The target is a stress-response A/B barrel domain-containing protein.

Target sequence: MTVKHIAFAKFKPTLDSDSKKETFERLKGLIETIHLVEGYTLGPPLKHPLARNQGWDIALLADFQDLETYNEYRQHETHLQMMKLLQGVTEDVLSYQIEVSPAPSKC

Starting nanobody, numbered sequentially rather than by an antibody scheme: QVQLVESGGALVQPGGSLRLSCAASGFTFDPVFLRWYRQAPGKEREWVAGMFVVDGYTSYEDSVKGRFTISRDDARNTVYLQMNSLKPEDTAVYYCNVYSDRNYWGQGTQVTVSS

Co-folded model of the target and the binder:
């Protein structure tokens, strides 16, 4: 895996619990249809007394084969649909991408 | 401002059908969710059905799935709930809900399923 996309989002303060649940389920359904994504993790913050969520409500980690595949994902109509959905329910989004060397082959 | 008015609630026998309507007015905002809730006597209000405006994707509470259908008519700014195979446990006040910048609620319409 050569590109890892990391994103956080913060829900609008007016968003109710049913809307939060509906949003998570819909985002999961959408990302699962995007064949460009090698694997993903999507979830709410860890619920633990020592966890430091800093107000973020959604985390997405997604893996891509290479930079070209990640660039195709950015333009993919389903990704644009996910962004449009998030625009309606979030007040802040942070995204971050890293380039990762493939894991060494084991002998 | 958004104003929501439900109608169509009635007394109906088990196995019957009803269609609820929610007329929406005041389009100075972009709705995100269209929903129906219900509240039975002595119970908390519960989510029944919802629609994402962006793509029309619908979802349903398990006990109504396959029996209820949420839909909309953009030309009339109306949201519908088609309720089929009604059961006594569907007896409740049904509320229309719209989320955009906040939640907007209608006044409710009574549905009673009784023989």
């Amino acid at each position: 895996m050569t590109v890892k996309h990391i994103a956080f989002a913060k829900f609008k303060p007016t968003l109710d619990s049913d809307s939060k649940k509906e949003t998570f389920e819909r985002l999961k359904g959408l990302i699962e249809t995007i064949h460009l994504v090698e694997g993903y993790t999507l979830g709410p913050p860890l619920k633990h007394p020592l966890a430091r969520n800093q107000g973020w409500d959604i985390a997405l980690l997604a893996d891509f084969q290479d930079l070209e595949t990640y660039n195709e994902y950015r333009q993919h109509e389903t990704h644009l649909q996910m962004m449009k959905l998030l625009q309606g329910v979030t007040e802040d989004v942070l995204s971050y991408q890293i380039e990762v060397s493939p894991a060494p082959s084991k002998c | 401002q958004v104003q929501l008015v439900e109608s169509g609630g009635a007394l109906v026998q088990p196995g019957g059908s009803l269609r609820l309507s929610c007329a929406a007015s005041g389009f100075t905002f972009d709705p995100v969710f269209l929903r129906w809730y219900r509240q039975a006597p002595g119970k908390e209000r519960e989510w029944v059905a919802g629609m994402f405006v962006v793509d029309g994707y619908t979802s349903y509470e398990d006990s109504v799935k396959g029996r209820f259908t949420i839909s909309r008519d953009d030309a009339r700014n109306t949201v519908y709930l088609q309720m089929n195979s009604l059961k006594p446990e569907d007896t409740a006040v049904y509320y229309c809900n719209v989320y955009s910048d906040r939640n907007y609620w209608g006044q409710g319409t009574q549905v009673t399923v009784s023989s």

All structures and outcomes here are computed predictions, and none has been checked in the lab.

With Asp55→Tyr, the binder may well bind the target far less avidly. Asp55, in the nanobody's CDR2 loop, forms a salt bridge with the target's Arg26. Tyrosine replaces that negative charge with a bulky neutral ring, and the model can no longer place the binder with confidence. The starting design remains the parent sequence, the one on which the next variant is built.

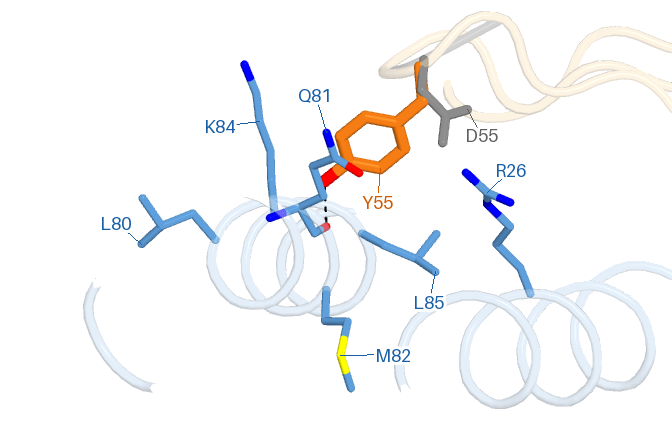
Asp55→Tyr, with the old side chain in gray, the new one in orange, and target residues including Arg26, Gln81 and Leu85 in blue. Dashes in these pictures mark polar contacts in a single prediction; a bond that most other predictions lack is treated as absent in the text.

The Asp55→Thr variant shows much poorer predicted binding, again without a reliable docked arrangement. Threonine is close to aspartate in size and can form hydrogen bonds, but it has no charge to offer the target's Arg26. Since a small neutral residue fails as a large one does, the missing salt bridge is the likely cause. Asp55 stays.

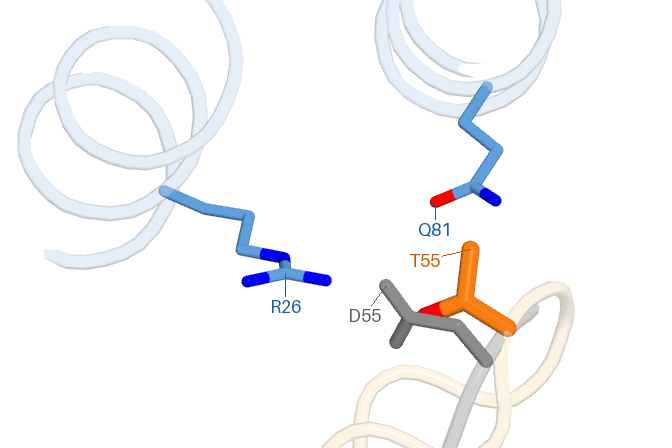
Asp55→Thr beside the target's Arg26 and Gln81.

Our model estimates that Arg35→Glu, in CDR1, sharply diminishes binding. Arg35 makes salt bridges with the target's Asp16 and Glu22 and a hydrogen bond to its Ser19. With glutamate, no convincing complex emerges, probably because a negative side chain now faces an acidic patch that repels it. The mutation is dropped.

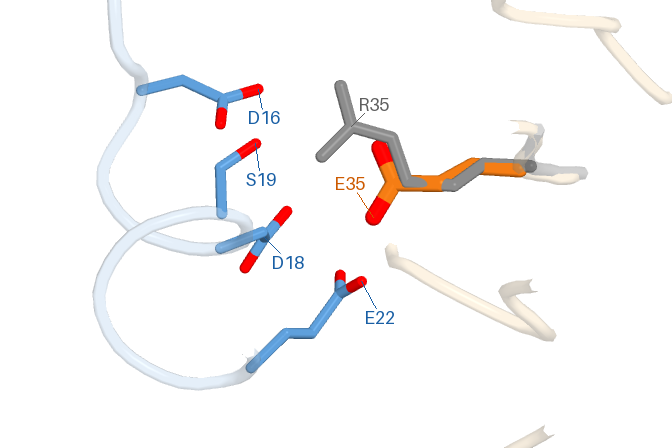
Arg35→Glu laid onto the parent's pose, near the target's Asp16, Asp18, Ser19 and Glu22.

Grafting Ser59→Met in CDR2 and Tyr99→Trp in CDR3 onto the parent sequence loosens its predicted grip. In the parent, Ser59 has no steady contact, while Tyr99 hydrogen-bonds to the target's Thr14 and rests against Thr14 and Leu15. The variant docks differently, with Met59 against the target's Gln87 and Trp99 among its Met83, Leu86, Gln87 and Val93. The larger ring may not fit the original site, but this pair alone cannot show which mutation is responsible. Neither is kept.

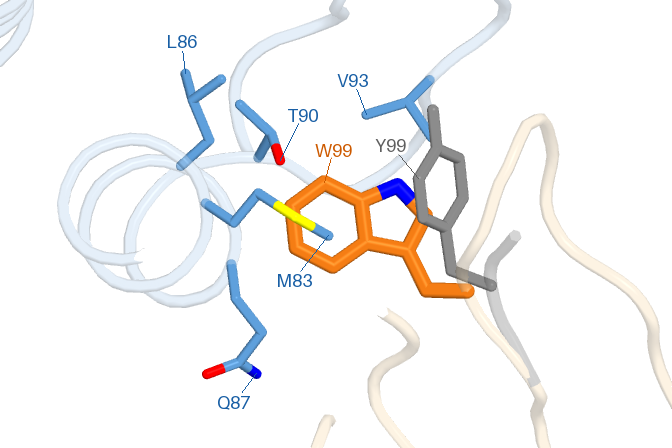
Tyr99→Trp with the old binder laid onto the new pose, near target residues including Met83, Leu86, Gln87 and Val93.

In terms of predicted binding, Asp30→Pro is an improvement over the parent sequence. Neither residue at this CDR1 position makes lasting contact with the target. The gains appear elsewhere, as the binder's Phe33 now meets the target's Glu22 and its Val54 reaches the target's Leu85. Proline restricts the backbone, so it may hold the loop in a shape that suits the interface. Pro30 is carried forward.

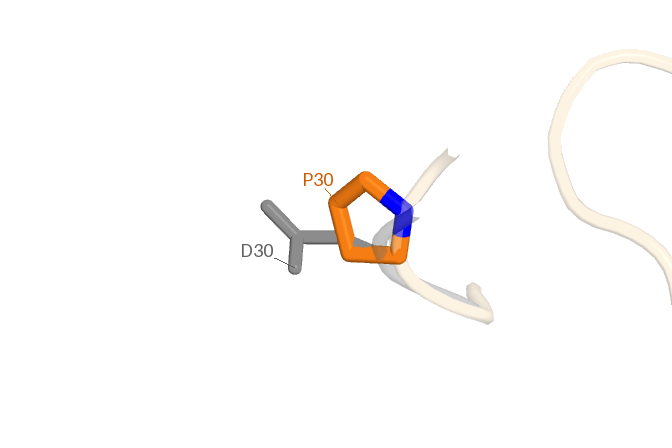
Asp30→Pro, with no target residue close enough to be drawn.

With Tyr57→Ile, in CDR2, the binder is expected to bind far less avidly. Both side chains lie against the target's Arg26, but the binder's Val54 loses the target's Leu85, and Asp55 loses a hydrogen bond to the target's Gln81. An aromatic ring can stack against arginine's flat, charged tip in a way that a branched aliphatic chain cannot, which may be why simply touching it is not enough. Tyr57 stays.

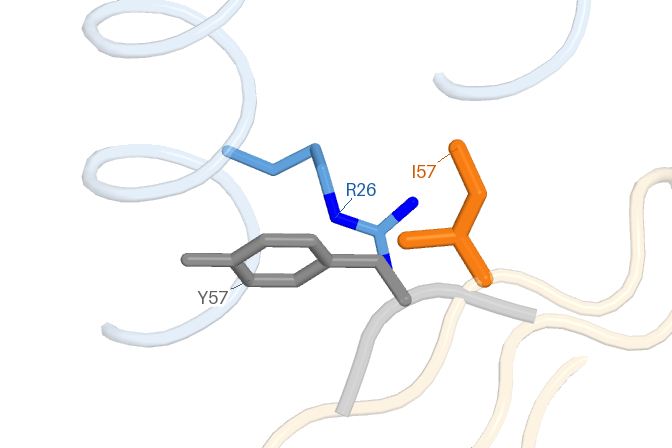
Tyr57→Ile next to the target's Arg26.

The Phe52→Ile variant shows better predicted binding. In CDR2, Phe52 touches the target's Glu22, Arg26 and Leu85, whereas isoleucine keeps only Arg26. The binder's Phe33 picks up the Leu85 contact, although framework residue Tyr37 stops leaning on the target's Asp18 and Asp55 loses its hydrogen bond to the target's Gln81. The contacts do not readily explain the gain, though a smaller residue may let its neighbors settle more comfortably. Ile52 joins Pro30 in the parent sequence.

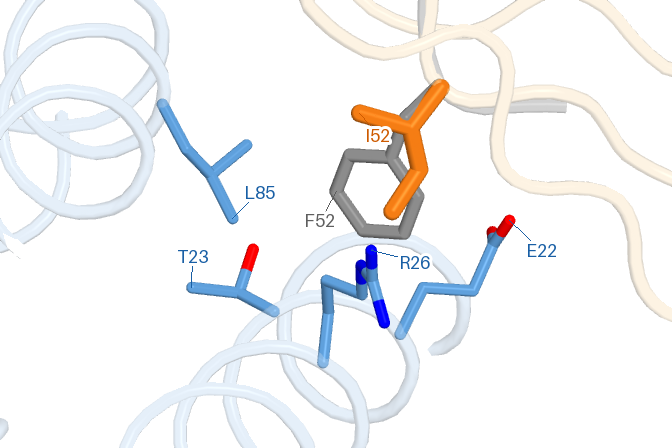
Phe52→Ile among the target's Glu22, Thr23, Arg26 and Leu85.

Our model estimates that Phe33→Tyr diminishes binding. This CDR1 ring nestles among the target's Ser19, Glu22, Leu85 and Val89. Tyrosine keeps those contacts and adds a hydrogen bond to the target's Thr23. The binder's Tyr37 also returns to the target's Asp18, and its Trp47 hydrogen-bonds to Glu22. Despite these additions, moving a hydroxyl out of water into a partly greasy site may cost more than it repays. Phe33 is retained.

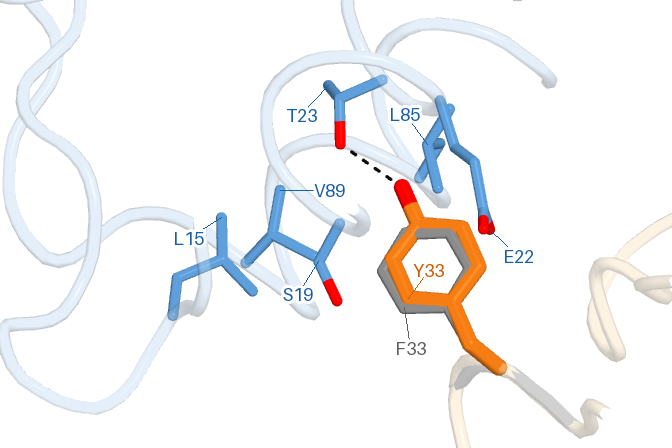
Phe33→Tyr with target residues including Ser19, Glu22, Thr23, Leu85 and Val89.

Adding Leu34→Met in CDR1 and Ser100→Ala in CDR3 to the parent sequence leaves its modelled grip about the same. Position 34 has no steady contact either way. Ser100 only grazes the target's Gly88, and alanine just brushes Gly88 and Lys12. Modest changes at such peripheral positions plausibly matter little, and neither is adopted.

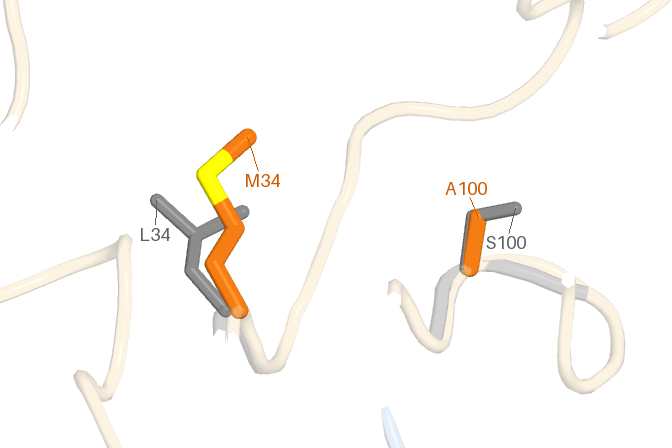
Ser100→Ala and Leu34→Met, with no target residue near enough to be drawn.

In terms of predicted binding, Ser59→Met alone is neither a gain nor a loss. Methionine reaches the target's Glu22, where serine had no stable contact, and the binder's Trp47 gains a hydrogen bond to the same residue. Meanwhile, Phe33 slips off the target's Leu85. This points to Trp99 as the likelier problem in the earlier pair, although the parent has changed since then. Ser59 stays.

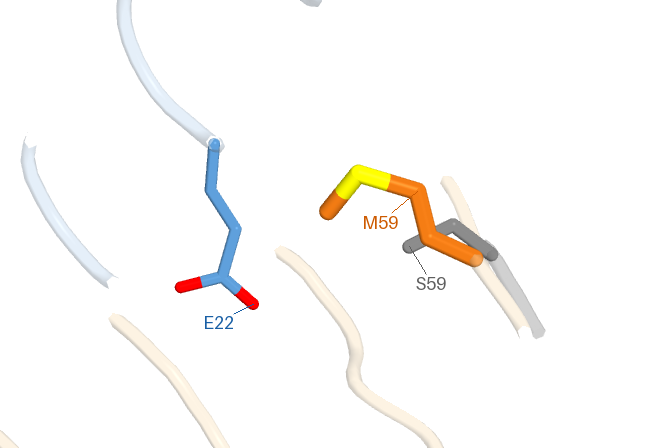
Ser59→Met beside the target's Glu22.

With Tyr57→Asp, the binder is predicted to hold the target far less tightly. Aspartate still touches the target's Arg26 and even forms a salt bridge with it, while the binder's Val54 loses the target's Leu85. The binder already pairs that arginine with Asp55, so another acid may add little to make up for the missing ring. As with isoleucine, the aromatic face seems to be what counts, and the parent keeps its tyrosine.

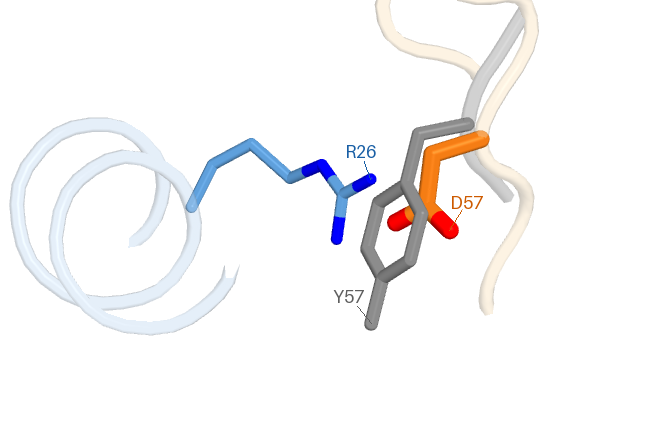
Tyr57→Asp next to the target's Arg26.

The variant combining Arg35→His and Tyr57→Ser shows much poorer computed binding, and its position on the target becomes uncertain. Histidine is shorter than arginine and mostly uncharged, making it a poor partner for the target's Asp16 and Glu22. Serine has no ring to lay against the target's Arg26. Either loss could be enough, and both mutations are discarded.

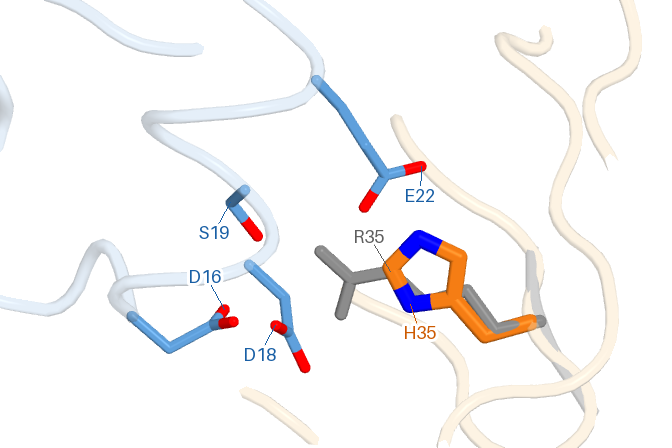
Arg35→His laid onto the parent's pose, with the target's Asp16, Asp18, Ser19 and Glu22.

Our model estimates that Tyr99→His weakens binding. Histidine still meets the target's Leu15 but gives up both the hydrogen bond and the packing with Thr14, and the binder's Arg102 loses that threonine too. The smaller ring probably cannot span this target loop as tyrosine does. Tyr99 stays.

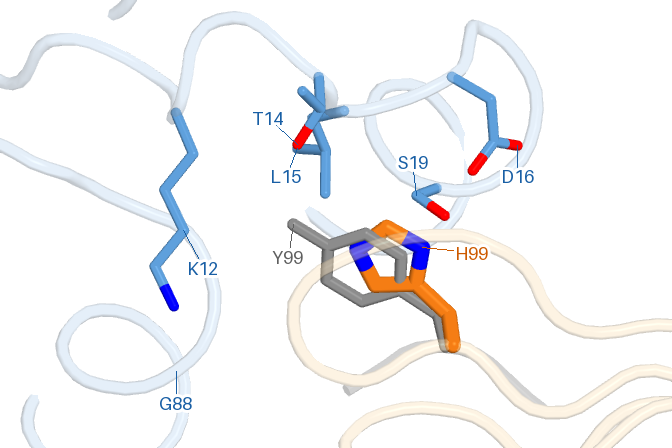
Tyr99→His near target residues including Lys12, Thr14, Leu15 and Asp16.

Grafting Asp101→His onto the parent sequence leaves its predicted grip essentially unchanged. This CDR3 position makes a backbone hydrogen bond to the target's Thr14, which survives the swap and may explain the tolerance. Histidine adds a hydrogen bond to the target's Lys12, while the binder's Val54 loses the target's Leu85. With no net benefit, the mutation is left out.

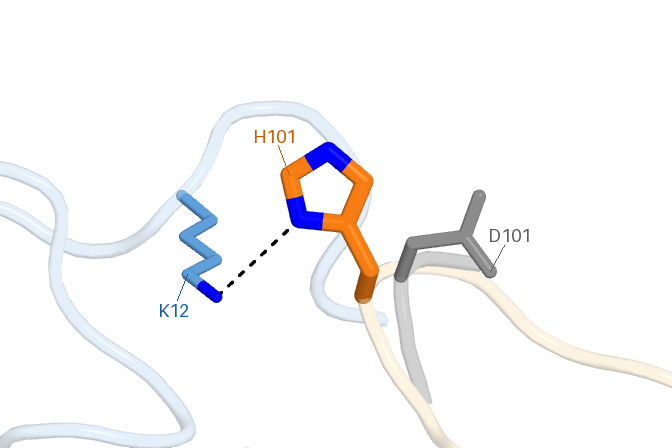
Asp101→His beside the target's Lys12.

In terms of predicted binding, Arg35→Met with Val54→Glu is a large step backward. Methionine touches the target's Asp18 and Ser19 but cannot form arginine's salt bridges. In CDR2, Glu54 keeps valine's contact with the target's Lys84 but not with Leu85. The binder's Tyr37 and Trp47 gain packing on the acidic patch, yet Phe33 loses the target's Glu22 and Leu85, and Asn103 loses a hydrogen bond to the target's Asp16. A need for positive charge at position 35 would fit the earlier variants, though Glu54 may share the blame. Neither mutation is kept.

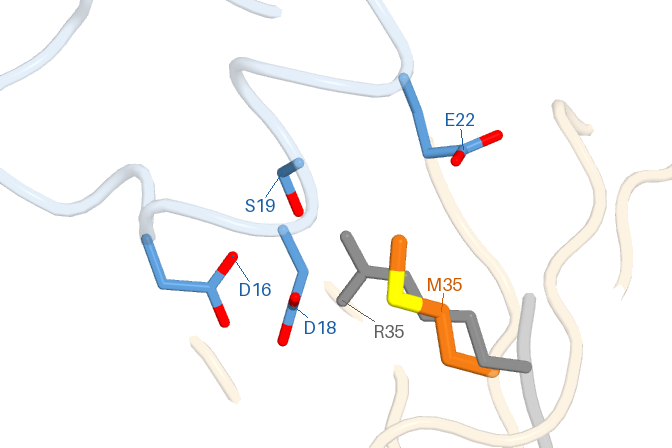
Arg35→Met facing the target's Asp16, Asp18, Ser19 and Glu22.

With Phe33→Ser, the binder may well bind far less avidly. Serine hydrogen-bonds to the target's Glu22 but gives up the ring's packing against Ser19, Glu22, Leu85 and Val89. The effects spread, as the binder's Val32 leaves the target's Gly88 and Tyr99 lets go of the target's Thr14. Contacts regained by Tyr37 and Asp55, with the target's Asp18 and Gln81 respectively, do not compensate. Together with the tyrosine result, this suggests that the site needs bulk without a polar tip. Phe33 stays.

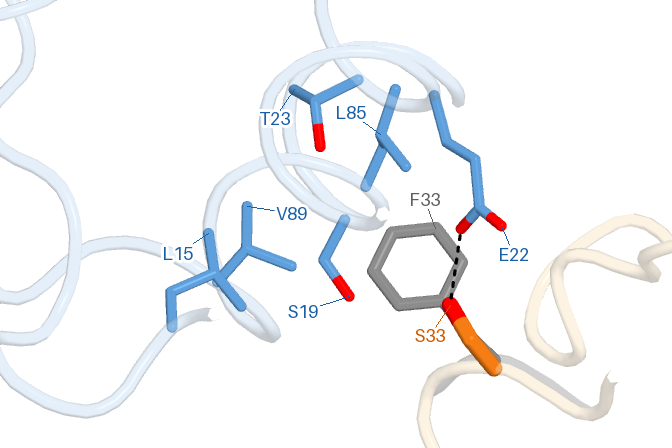
Phe33→Ser with target residues including Ser19, Glu22, Leu85 and Val89.

The variant carrying Tyr57→Met and Tyr99→Phe shows much poorer predicted binding. Met57 still lies against the target's Arg26, though the binder's Val54 again loses the target's Leu85. Phe99 keeps its packing with the target's Thr14 and Leu15 but lacks the hydroxyl that bonded to Thr14. Earlier losses of the ring at position 57 make methionine a plausible cause, but the cost of the missing hydroxyl cannot be separated out. Both tyrosines remain.

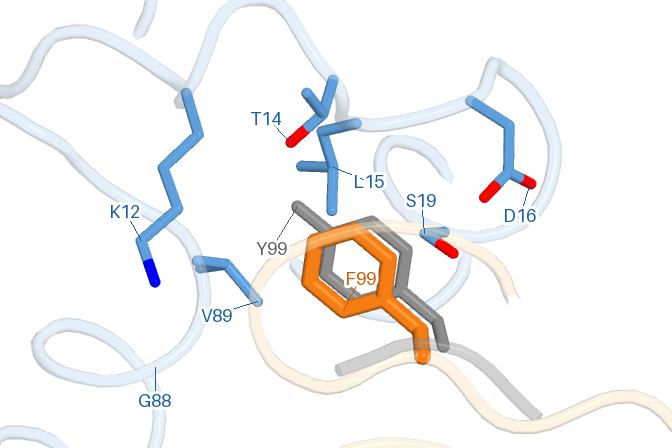
Tyr99→Phe near target residues including Thr14, Leu15 and Asp16.

Our model estimates that Arg35→Lys together with Gly50→Asn boosts binding. Lysine keeps the salt bridge to the target's Asp16 and the hydrogen bond to Ser19, but releases Glu22. In CDR2, Asn50 now rests against that glutamate, which glycine hardly reached, and the binder's Ser59 hydrogen-bonds to it. The binder's Tyr37 and Asn103 gain packing with the target's Asp18 and Asp16 respectively, while Phe33 and Val54 lose the target's Leu85. The pair seems to share out arginine's job while preserving its charge, though neither mutation can be credited alone. Both enter the parent sequence.

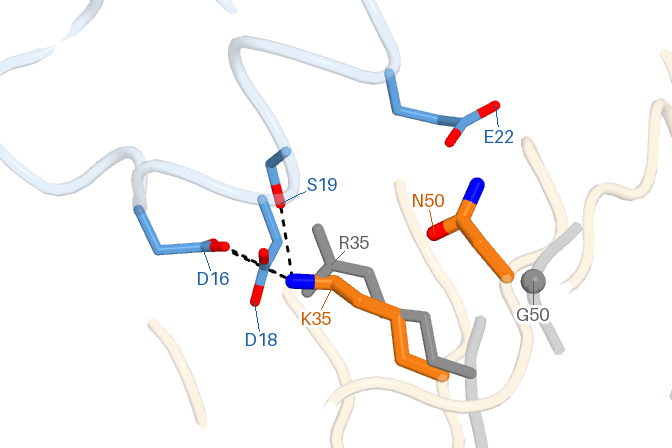
Arg35→Lys and Gly50→Asn with the target's Asp16, Asp18, Ser19 and Glu22.

Grafting Ser59→Ile onto the parent sequence loosens its predicted grip. Isoleucine touches the target's Glu22 but cannot make serine's hydrogen bond. The binder's Trp47 and Asn50 bond to the glutamate instead, and Tyr37 loses its packing with the target's Asp18. Methionine was tolerated here when serine had no steady partner, so the hydroxyl may matter only in its new surroundings, or isoleucine's branched shape may fit poorly. Ser59 stays.

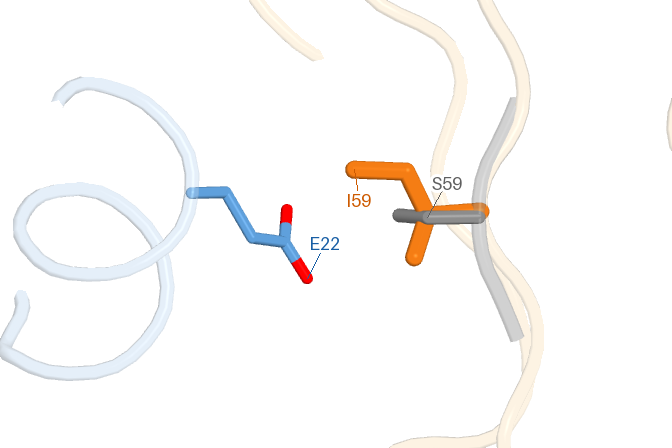
Ser59→Ile beside the target's Glu22.

The best design overall carries Asp30→Pro, Arg35→Lys, Gly50→Asn and Phe52→Ile. It is predicted to bind far better than the starting nanobody, with a confidently modelled interface.

Final sequence: QVQLVESGGALVQPGGSLRLSCAASGFTFPPVFLKWYRQAPGKEREWVANMIVVDGYTSYEDSVKGRFTISRDDARNTVYLQMNSLKPEDTAVYYCNVYSDRNYWGQGTQVTVSS

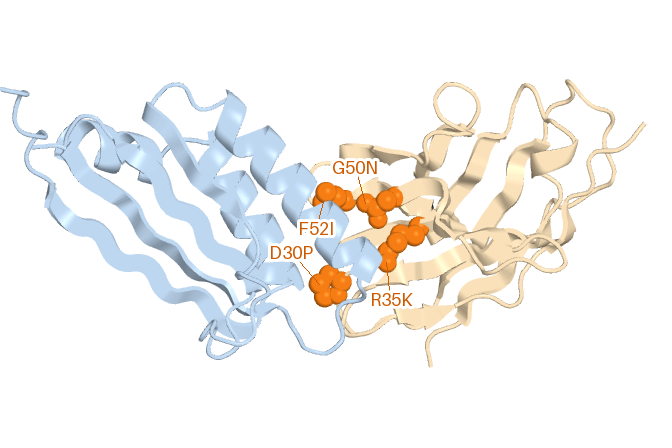
The whole final complex, with the target in pale blue, the binder in pale orange, and side chains that differ from the start as orange spheres.

The predictions favor a binder that answers the charges on this face of the target. Binder position 35 needs a positive side chain opposite the target's Asp16 and Ser19, and does best as lysine accompanied by Asn50, with Asn50 and Ser59 engaging the target's Glu22. The target's Arg26 is best met by an acid at binder position 55 and a tyrosine ring at 57, with isoleucine preferred to phenylalanine at 52.

They also favor the binder's nonpolar Phe33 against the target's Ser19 and Val89, and its Tyr99 across the target's Thr14 and Leu15. Proline at binder position 30 helps without touching the target. The changes to avoid are removing the charge at 35 or 55, losing the ring at 57, shrinking or adding a hydroxyl to Phe33, replacing Tyr99, and putting isoleucine at 59 once serine has a partner. A new hydrogen bond or salt bridge is no guarantee of better predicted binding, especially when it costs a well-placed aromatic ring.